Student: The target is an ABM domain-containing protein from Actinomycetes: MSFVVVARYRVRPGATDQVLALLDEMAAASRKEPGNRRYRVHQGVEDPRTVVLYEEYDSEADFTAHCASDHFRRLVLEGVVPLLESRDVVRLDPREEVTA

The starting binder is a nanobody: QVQLQESGGGLVQPGGSLRLSCAASGDISDLVIMGWYRQSPGKQRELVATISIGGSAYHVYSVKGRFTISRENAKNAWYLQMNSLKPEDTGVYYCHAFYYTYPSSWGQGTQVTVSS

This is the structural model for those sequences.
């Protein structure tokens, strides 16, 4: 069973393009992690300063390793965090899919 | 809901030392990474140092060897020991808590001034 994280960023005015560029690089690096299944960046349609990440890992331990990685420190902690007004994260267990 | 309170800032001469403290109150069960950021006048807030819940520390190049981040598990606190201070270190220092399930938390800031 995979481990799912959804993160919602509120980006400071004027910083959205920079945050998206950092997150595009973050997505590329995260997809190379042995335990990452998916890392997808979404931008709000009605509010472009809203950015949502969908992340999926093999386990909680793989997510912990992701947060301890050099690319997380460089791109997220050094790059993105100073450009945010706020950050929310929800840790999720996937529900069984209902097949039509 | 988690509140962070910084202390330990002040005015020092070049080459001096300060120790900053950050105390967290509220529910910290999902705390992942603790950190210190600083902001000089007219500049963006920048990372100084982080320490993970597992104890792994990182310091940015400009402060490596002079600053040391540490944590005290029993008090839900982390510290920044700042030695060999330079005028370039002047700014407002903010503690930061990075959680899985809560918004990131920031302290109110503590002023560090290194007079030349």
């Amino acid at each position: 069973m995979s481990f799912v994280v959804v993160a919602r960023y509120r980006v400071r005015p004027g910083a959205t393009d920079q945050v998206l560029a950092l997150l595009d690089e973050m997505a590329a690096a995260s997809r190379k992690e042995p335990g990452n299944r998916r890392y997808r960046v979404h931008q709000g349609v009605e509010d472009p300063r809203t950015v949502v990440l969908y992340e999926e890992y093999d386990s909680e331990a793989d997510f912990t390793a992701h947060c301890a990685s050099d690319h997380f420190r460089r791109l997220v902690l050094e790059g993105v965090v100073p450009l945010l007004e706020s950050r929310d994260v929800v840790r999720l267990d996937p529900r069984e899919e209902v097949t039509a | 809901q988690v509140q962070l309170q910084e202390s330990g800032g002040g005015l020092v001469q070049p080459g001096g030392s300060l120790r900053l403290s950050c105390a967290a109150s509220g529910d910290i069960s999902d705390l992942v990474i603790m950190g210190w950021y600083r902001q000089s006048p007219g500049k963006q807030r920048e990372l100084v140092a982080t320490i993970s819940i597992g104890g792994s520390a990182y310091h940015v190049y400009s402060v490596k060897g002079r600053f040391t981040i540490s944590r005290e598990n029993a008090k839900n606190a982390w510290y920044l020991q700042m030695n060999s201070l330079k005028p370039e270190d002047t700014g407002v220092y903010y503690c930061h808590a990075f959680y899985y399930t809560y918004p990131s938390s920031w302290g109110q800031g503590t002023q560090v001034t290194v007079s030349s």

Tutor: Every structure and binding outcome here is a computed prediction, not an assay result.

Student: Numbering each chain sequentially, would phenylalanine in place of the binder's Tyr100 be worth keeping?

Tutor: No, predicted binding declines sharply. Tyr100, in CDR3, rests against the target's helical Phe63, whereas the variant cannot be placed reliably. Only a hydroxyl is removed, and that contact doesn't explain the loss.

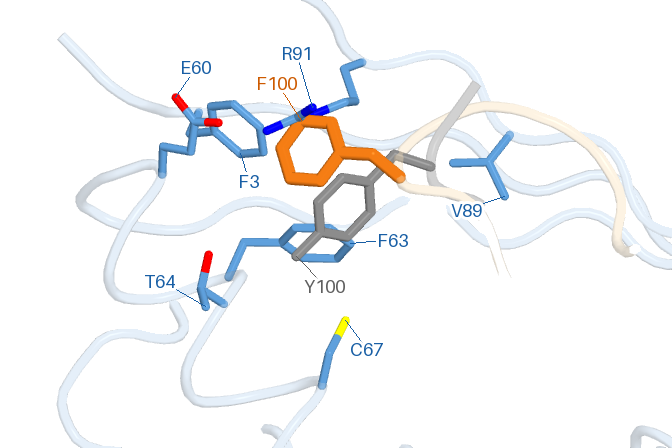
Phenylalanine in place of Tyr100, overlaid on the reference pose near target Phe63, with the old side chain gray, the new orange and the target's residues blue. Dashes in these pictures mark polar contacts in a single prediction; only those that persist from model to model count as bonds in the text.

Student: Would valine in place of Ile33, with leucine in place of Phe98, mature affinity?

Tutor: No, the pair erodes predicted affinity. Ile33 in CDR1 and Phe98 in CDR3 both press against the target's Phe72 and Leu77, and the variant's pose is uncertain. Smaller side chains may underfill this hydrophobic patch, though neither mutation is isolated.

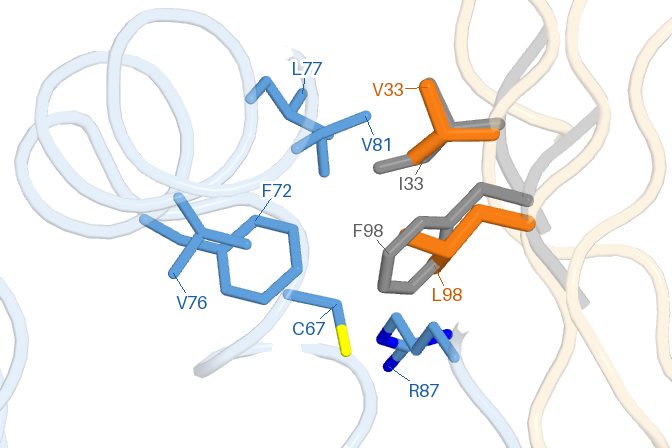
Valine in place of Ile33 and leucine in place of Phe98, near target Phe72 and Leu77.

Student: How does glutamate in place of Tyr100, with aspartate in place of Tyr102, alter recognition?

Tutor: Predicted recognition worsens greatly, and no dependable pose emerges. Tyr100 lay against the target's Phe63, while Tyr102 grazed its Arg87 and Val89. Two acids may suit this partly hydrophobic surface poorly, despite the arginine.

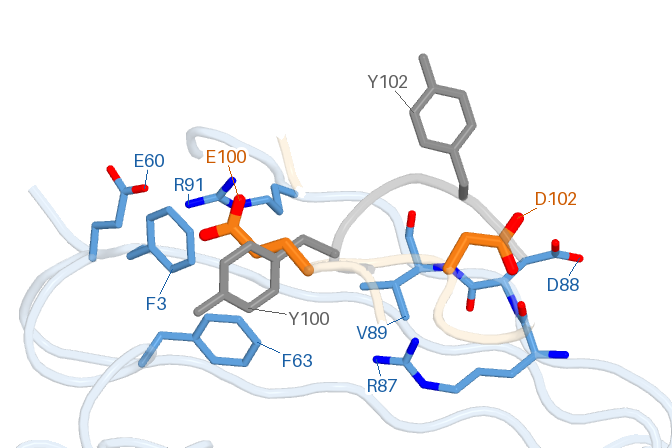
Glutamate in place of Tyr100 and aspartate in place of Tyr102, overlaid on the reference pose near target Phe63, Arg87 and Val89.

Student: Which binds more tightly, the reference or a variant with glycine in place of Tyr100?

Tutor: The reference, by a wide predicted margin. Glycine removes the ring that meets the target's Phe63 and may loosen the loop. The variant has no trustworthy pose.

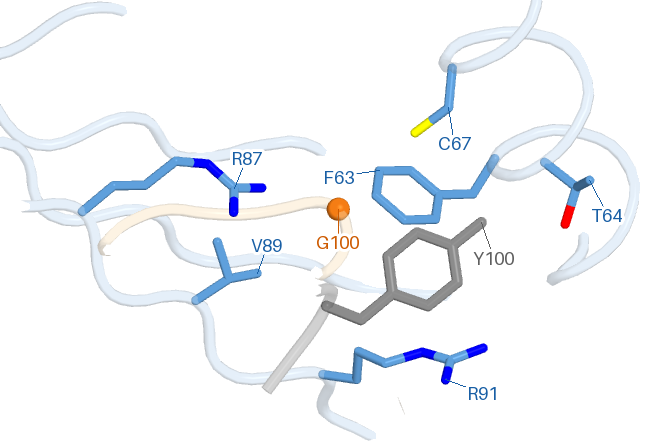
Glycine in place of Tyr100, overlaid on the reference pose near target Phe63.

Student: Give me a call on aspartate in place of Ser104: keep, cut or indifferent?

Tutor: Keep; predicted binding improves. This CDR3 position already forms a backbone-to-backbone hydrogen bond with Arg87 on a target strand. Aspartate preserves it and adds packing and a salt bridge with that arginine, plausibly outweighing a new like-charge approach between binder Arg45 and target Arg12. This becomes the reference.

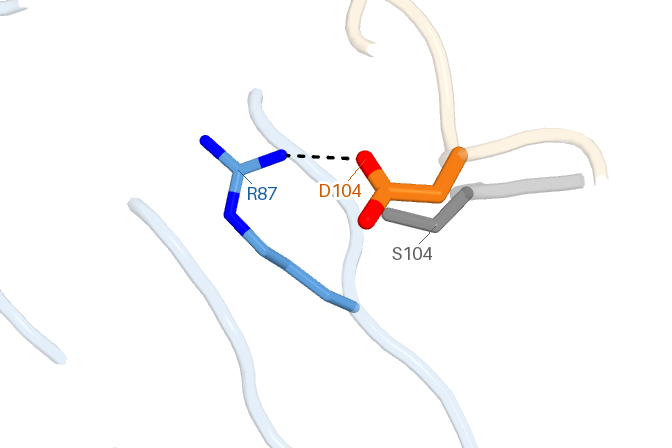
Aspartate in place of Ser104, beside target Arg87.

Student: Would leucine in place of Asp104 be worth adopting?

Tutor: Not especially; predicted binding barely changes. The salt bridge and packing with the target's Arg87 go, but the backbone bond stays, and binder Trp106 gains a hydrogen bond to the backbone of target Leu84. That may compensate, so charge seems inessential here. Aspartate stays.

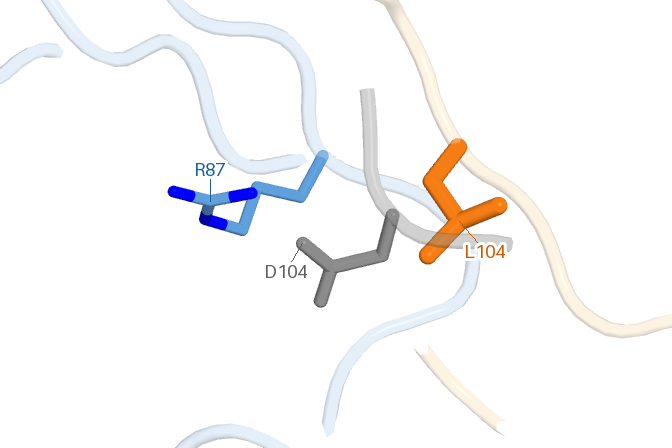
Leucine in place of Asp104, beside target Arg87.

Student: Is aspartate in place of Tyr99, with glycine in place of Thr101, affinity-maturing?

Tutor: No, predicted affinity falls. Neither residue at CDR3 position 99 holds a steady target contact. Thr101 leaned on the target's Arg91, while glycine only brushes it and Val89. Arg91 gains a salt bridge with binder Asp30 and packing from Tyr100, apparently not enough to compensate.

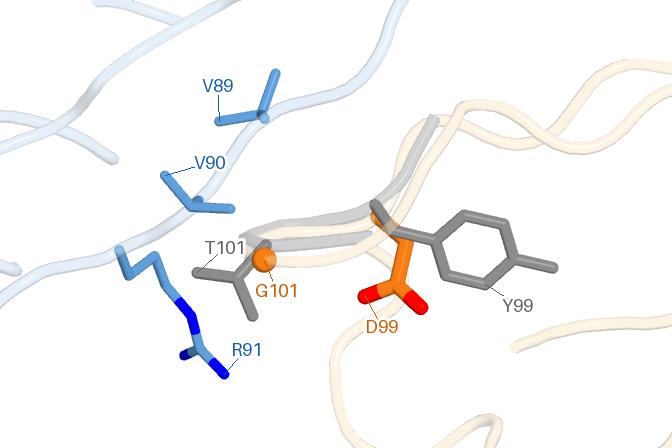
Aspartate in place of Tyr99 and glycine in place of Thr101, near target Val89 and Arg91.

Student: What does isoleucine in place of Val32, with glycine in place of Thr101, do to recognition?

Tutor: It is predicted to worsen greatly, leaving no reliable pose. Val32 in CDR1 only skimmed the target's Cys67, while Thr101 rested on its Arg91. Losing that support may matter, but the mutations aren't separated.

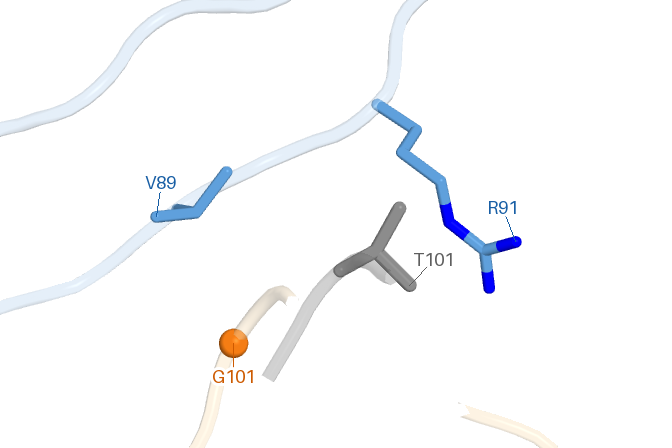
Glycine in place of Thr101, near target Val89 and Arg91.

Student: Compare the reference with glycine in place of Tyr100 plus arginine in place of Tyr102. Which binds more tightly?

Tutor: The variant, by a large predicted margin. Gly100 and Arg102 touch the target only lightly, but binder Thr101 now nestles against the target's Phe3 and Phe63. Binder Arg45 no longer sits close to target Arg12, although Asp104 loses its packing on target Arg87. Perhaps the loop rearranges so that threonine takes over from the tyrosine ring. Glycine alone fared badly in the starting design, so context appears essential. Both mutations join Asp104 in the new reference.

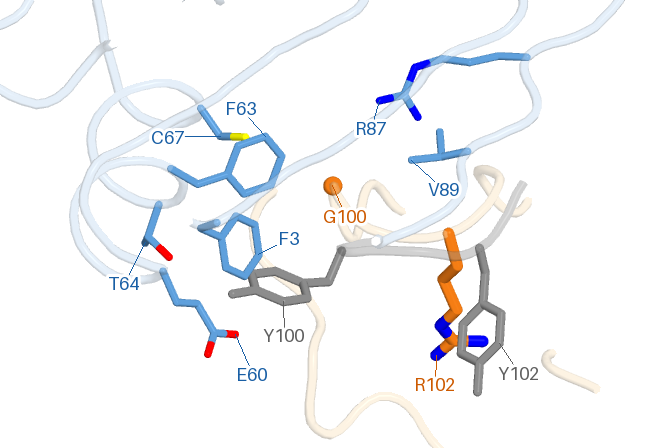
Glycine in place of Tyr100 and arginine in place of Tyr102, near target Phe3, Phe63, Arg87 and Val89.

Student: On this reference, keep or cut aspartate in place of Tyr99 with glycine in place of Thr101?

Tutor: Cut; predicted binding worsens greatly. Glycine gives up the target's Phe3 and Phe63, and Asp99 merely grazes its Arg91. Binder Ile33 also leaves target Phe72 and Leu77. New contacts with the target's Val89 and Arg91 seem a poor exchange for that hydrophobic packing.

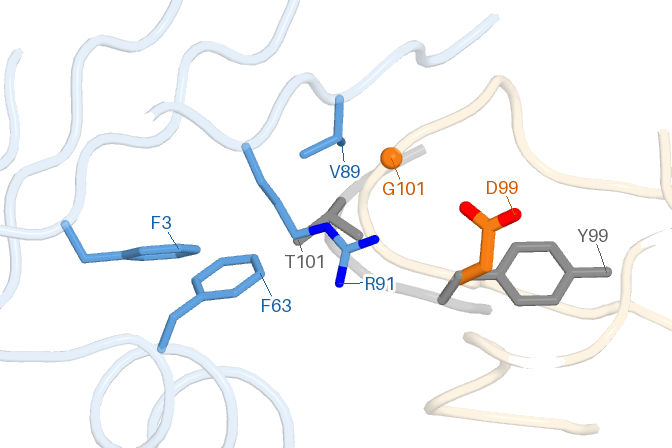
Aspartate in place of Tyr99 and glycine in place of Thr101, near target Phe3, Phe63, Val89 and Arg91.

Student: Would aspartate in place of Tyr99 be worth keeping by itself?

Tutor: No, predicted binding declines steeply, and the pose becomes uncertain. Tyr99 has no lasting target contact, so the interface doesn't explain this. The ring might support CDR3's shape, or the added charge might disturb it.

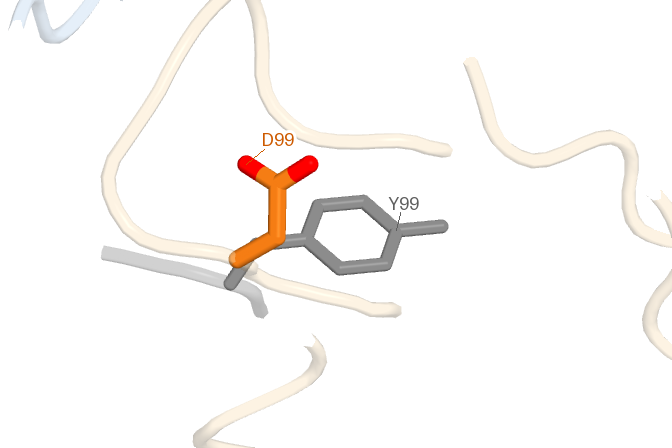
Aspartate in place of Tyr99, with no target residue close enough to draw.

Student: Would restoring serine in place of Asp104 mature affinity?

Tutor: No, it severely erodes predicted affinity. Serine cannot make the salt bridge to the target's Arg87, and no convincing pose remains. Leucine was tolerated in an earlier reference, though, so charge may not be the whole explanation.

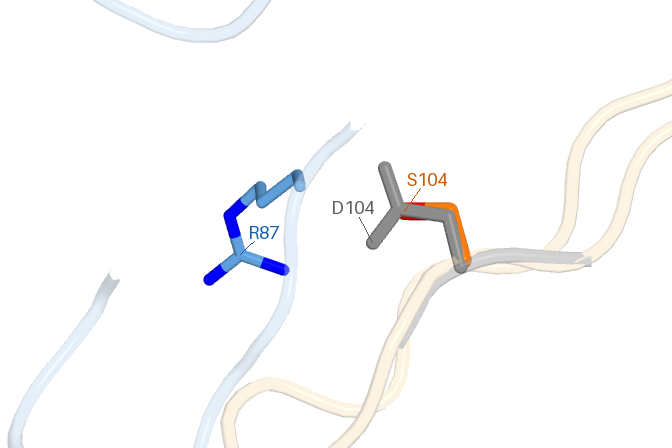
Serine in place of Asp104, overlaid on the reference pose beside target Arg87.

Student: How does serine in place of Asp30, with glycine in place of Thr101, affect recognition?

Tutor: Predicted recognition worsens. Position 30 in CDR1 goes from no stable contact to brushing the target's Arg91. Glycine again surrenders the target's Phe3 and Phe63, and binder Tyr58 loses its hydrogen bond to target Glu78. Gains elsewhere, including binder Val32 against target Cys67, apparently fall short.

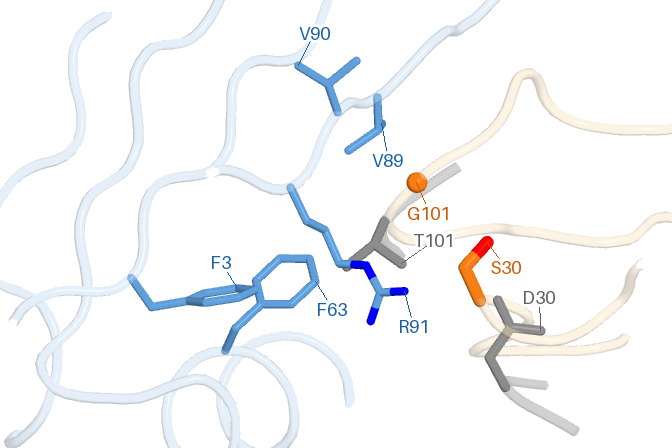
Serine in place of Asp30 and glycine in place of Thr101, near target Phe3, Phe63 and Arg91.

Student: Which binds more tightly, the reference or isoleucine in place of Val32 plus aspartate in place of Tyr99?

Tutor: The reference is predicted to be far tighter. Ile32 stays marginal near the target's Cys67, and Asp99 gains a backbone hydrogen bond with its Arg91. But the binder shifts, separating its Ile33, Tyr37 and Thr101 from the target's Phe72, Pro82 and Phe3 respectively. Asp99 is the likelier cause, given its effect alone.

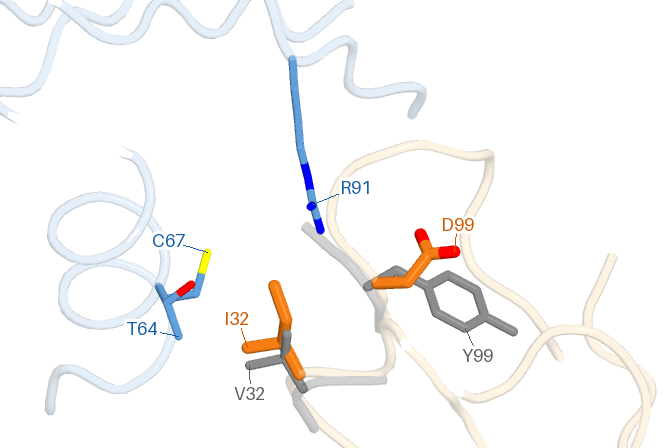
Isoleucine in place of Val32 and aspartate in place of Tyr99, near target Thr64, Cys67 and Arg91.

Student: What is your call on isoleucine in place of Val32 alone?

Tutor: Indifferent; predicted binding is flat. The extra carbon turns a glancing touch on the target's Cys67 into proper packing, without evident benefit. Valine stays.

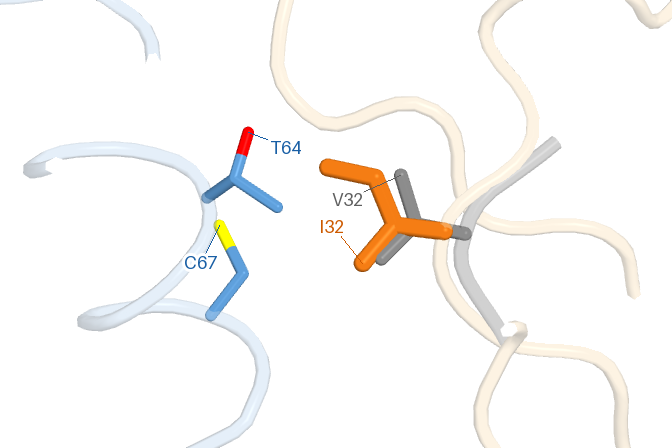
Isoleucine in place of Val32, near target Thr64 and Cys67.

Student: If arginine in place of Gly100 were adopted, would it be worth keeping?

Tutor: No, predicted binding declines. Arginine lies against the target's Phe3 and Phe63 and forms a salt bridge with its Glu60. However, binder Thr101 loses Phe3, Phe98 loses target Cys67, and Tyr58 loses its bond to target Glu78. Binder Arg45 also nears target Arg12 again. The long side chain may displace better contacts than it makes.

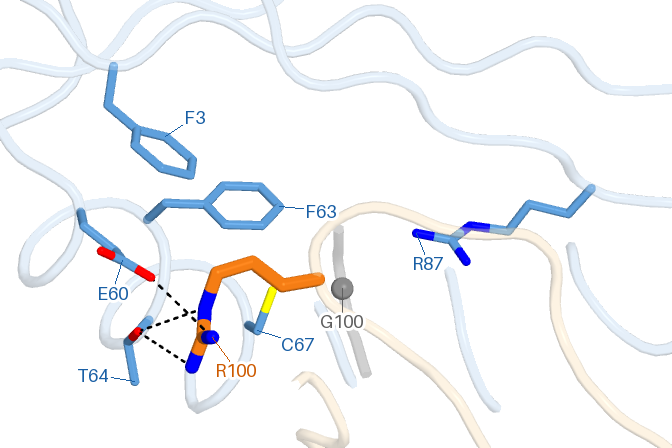
Arginine in place of Gly100, near target Phe3, Glu60 and Phe63.

Student: Would histidine in place of Arg102 count as affinity-maturing?

Tutor: No, predicted affinity drops sharply. Both residues only skim the target's Arg87 and Val89, and binder Tyr58 in CDR2 loses its hydrogen bond to target Glu78. Arginine evidently matters in this loop, but the local contacts don't show why.

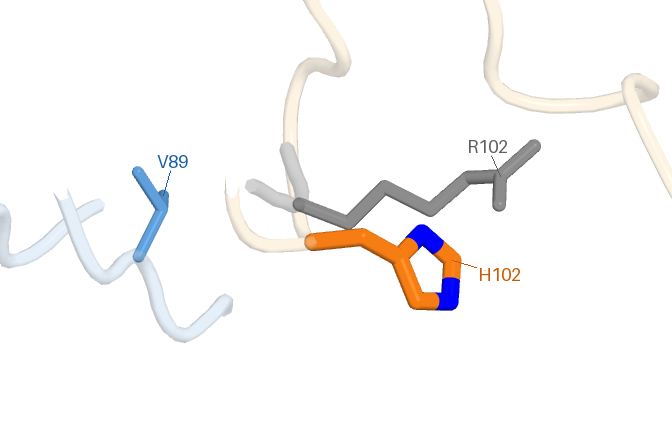
Histidine in place of Arg102, near target Val89.

Student: How does serine in place of Asp30, with aspartate in place of Tyr99, alter recognition?

Tutor: Predicted recognition worsens greatly. Position 30 has no steady contact either way, and Asp99 just grazes the target's Arg91. Binder Leu47 gains target Leu77, but Ile33 and Phe98 both leave target Phe72, and Thr101 leaves target Phe3. This fits Asp99 unsettling the interface, though Ser30 may contribute.

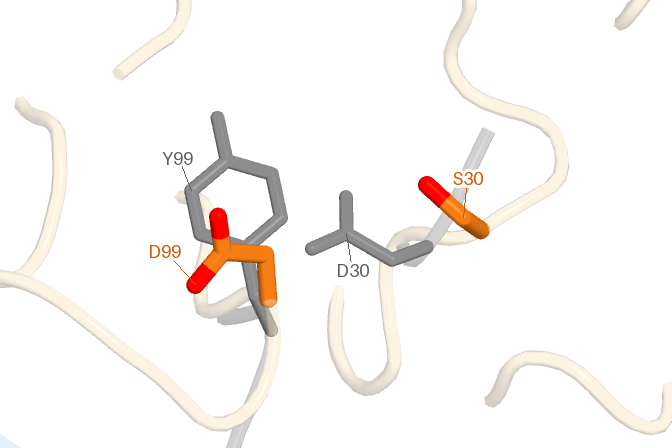
Serine in place of Asp30 and aspartate in place of Tyr99, with no target residue close enough to draw.

Student: Which design is best overall?

Tutor: The one carrying Gly100, Arg102 and Asp104, predicted to bind far better than the start, with a confidently modelled interface: QVQLQESGGGLVQPGGSLRLSCAASGDISDLVIMGWYRQSPGKQRELVATISIGGSAYHVYSVKGRFTISRENAKNAWYLQMNSLKPEDTGVYYCHAFYGTRPDSWGQGTQVTVSS

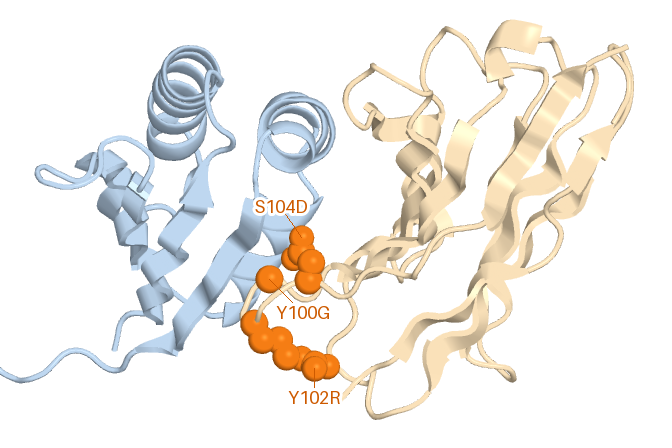
The final complex, with the target pale blue, the binder pale orange and side chains that differ from the start as orange spheres.

Student: What does this target want from a binder?

Tutor: The predictions favor hydrophobic cover for its helices: binder Ile33 and Phe98 on target Phe72 and Leu77, and framework Tyr37 and Trp106 on target Val81. Hydrogen bonds accompany this, from binder Tyr37 to the Leu77 backbone and from Tyr58 to the target's Arg73 and Glu78.

In CDR3, they favor a compact threonine at 101 against the target's Phe3 and Phe63, glycine at 100 paired with arginine at 102, and aspartate at 104 facing the target's Arg87. They disfavor aspartate at 99, serine at 104, histidine at 102 and arginine at 100. Shrinking positions 33 and 98 together also fares poorly, as does every combination with glycine at 101. Above all, the predictions favor preserving the hydrophobic packing over trading it for a new salt bridge.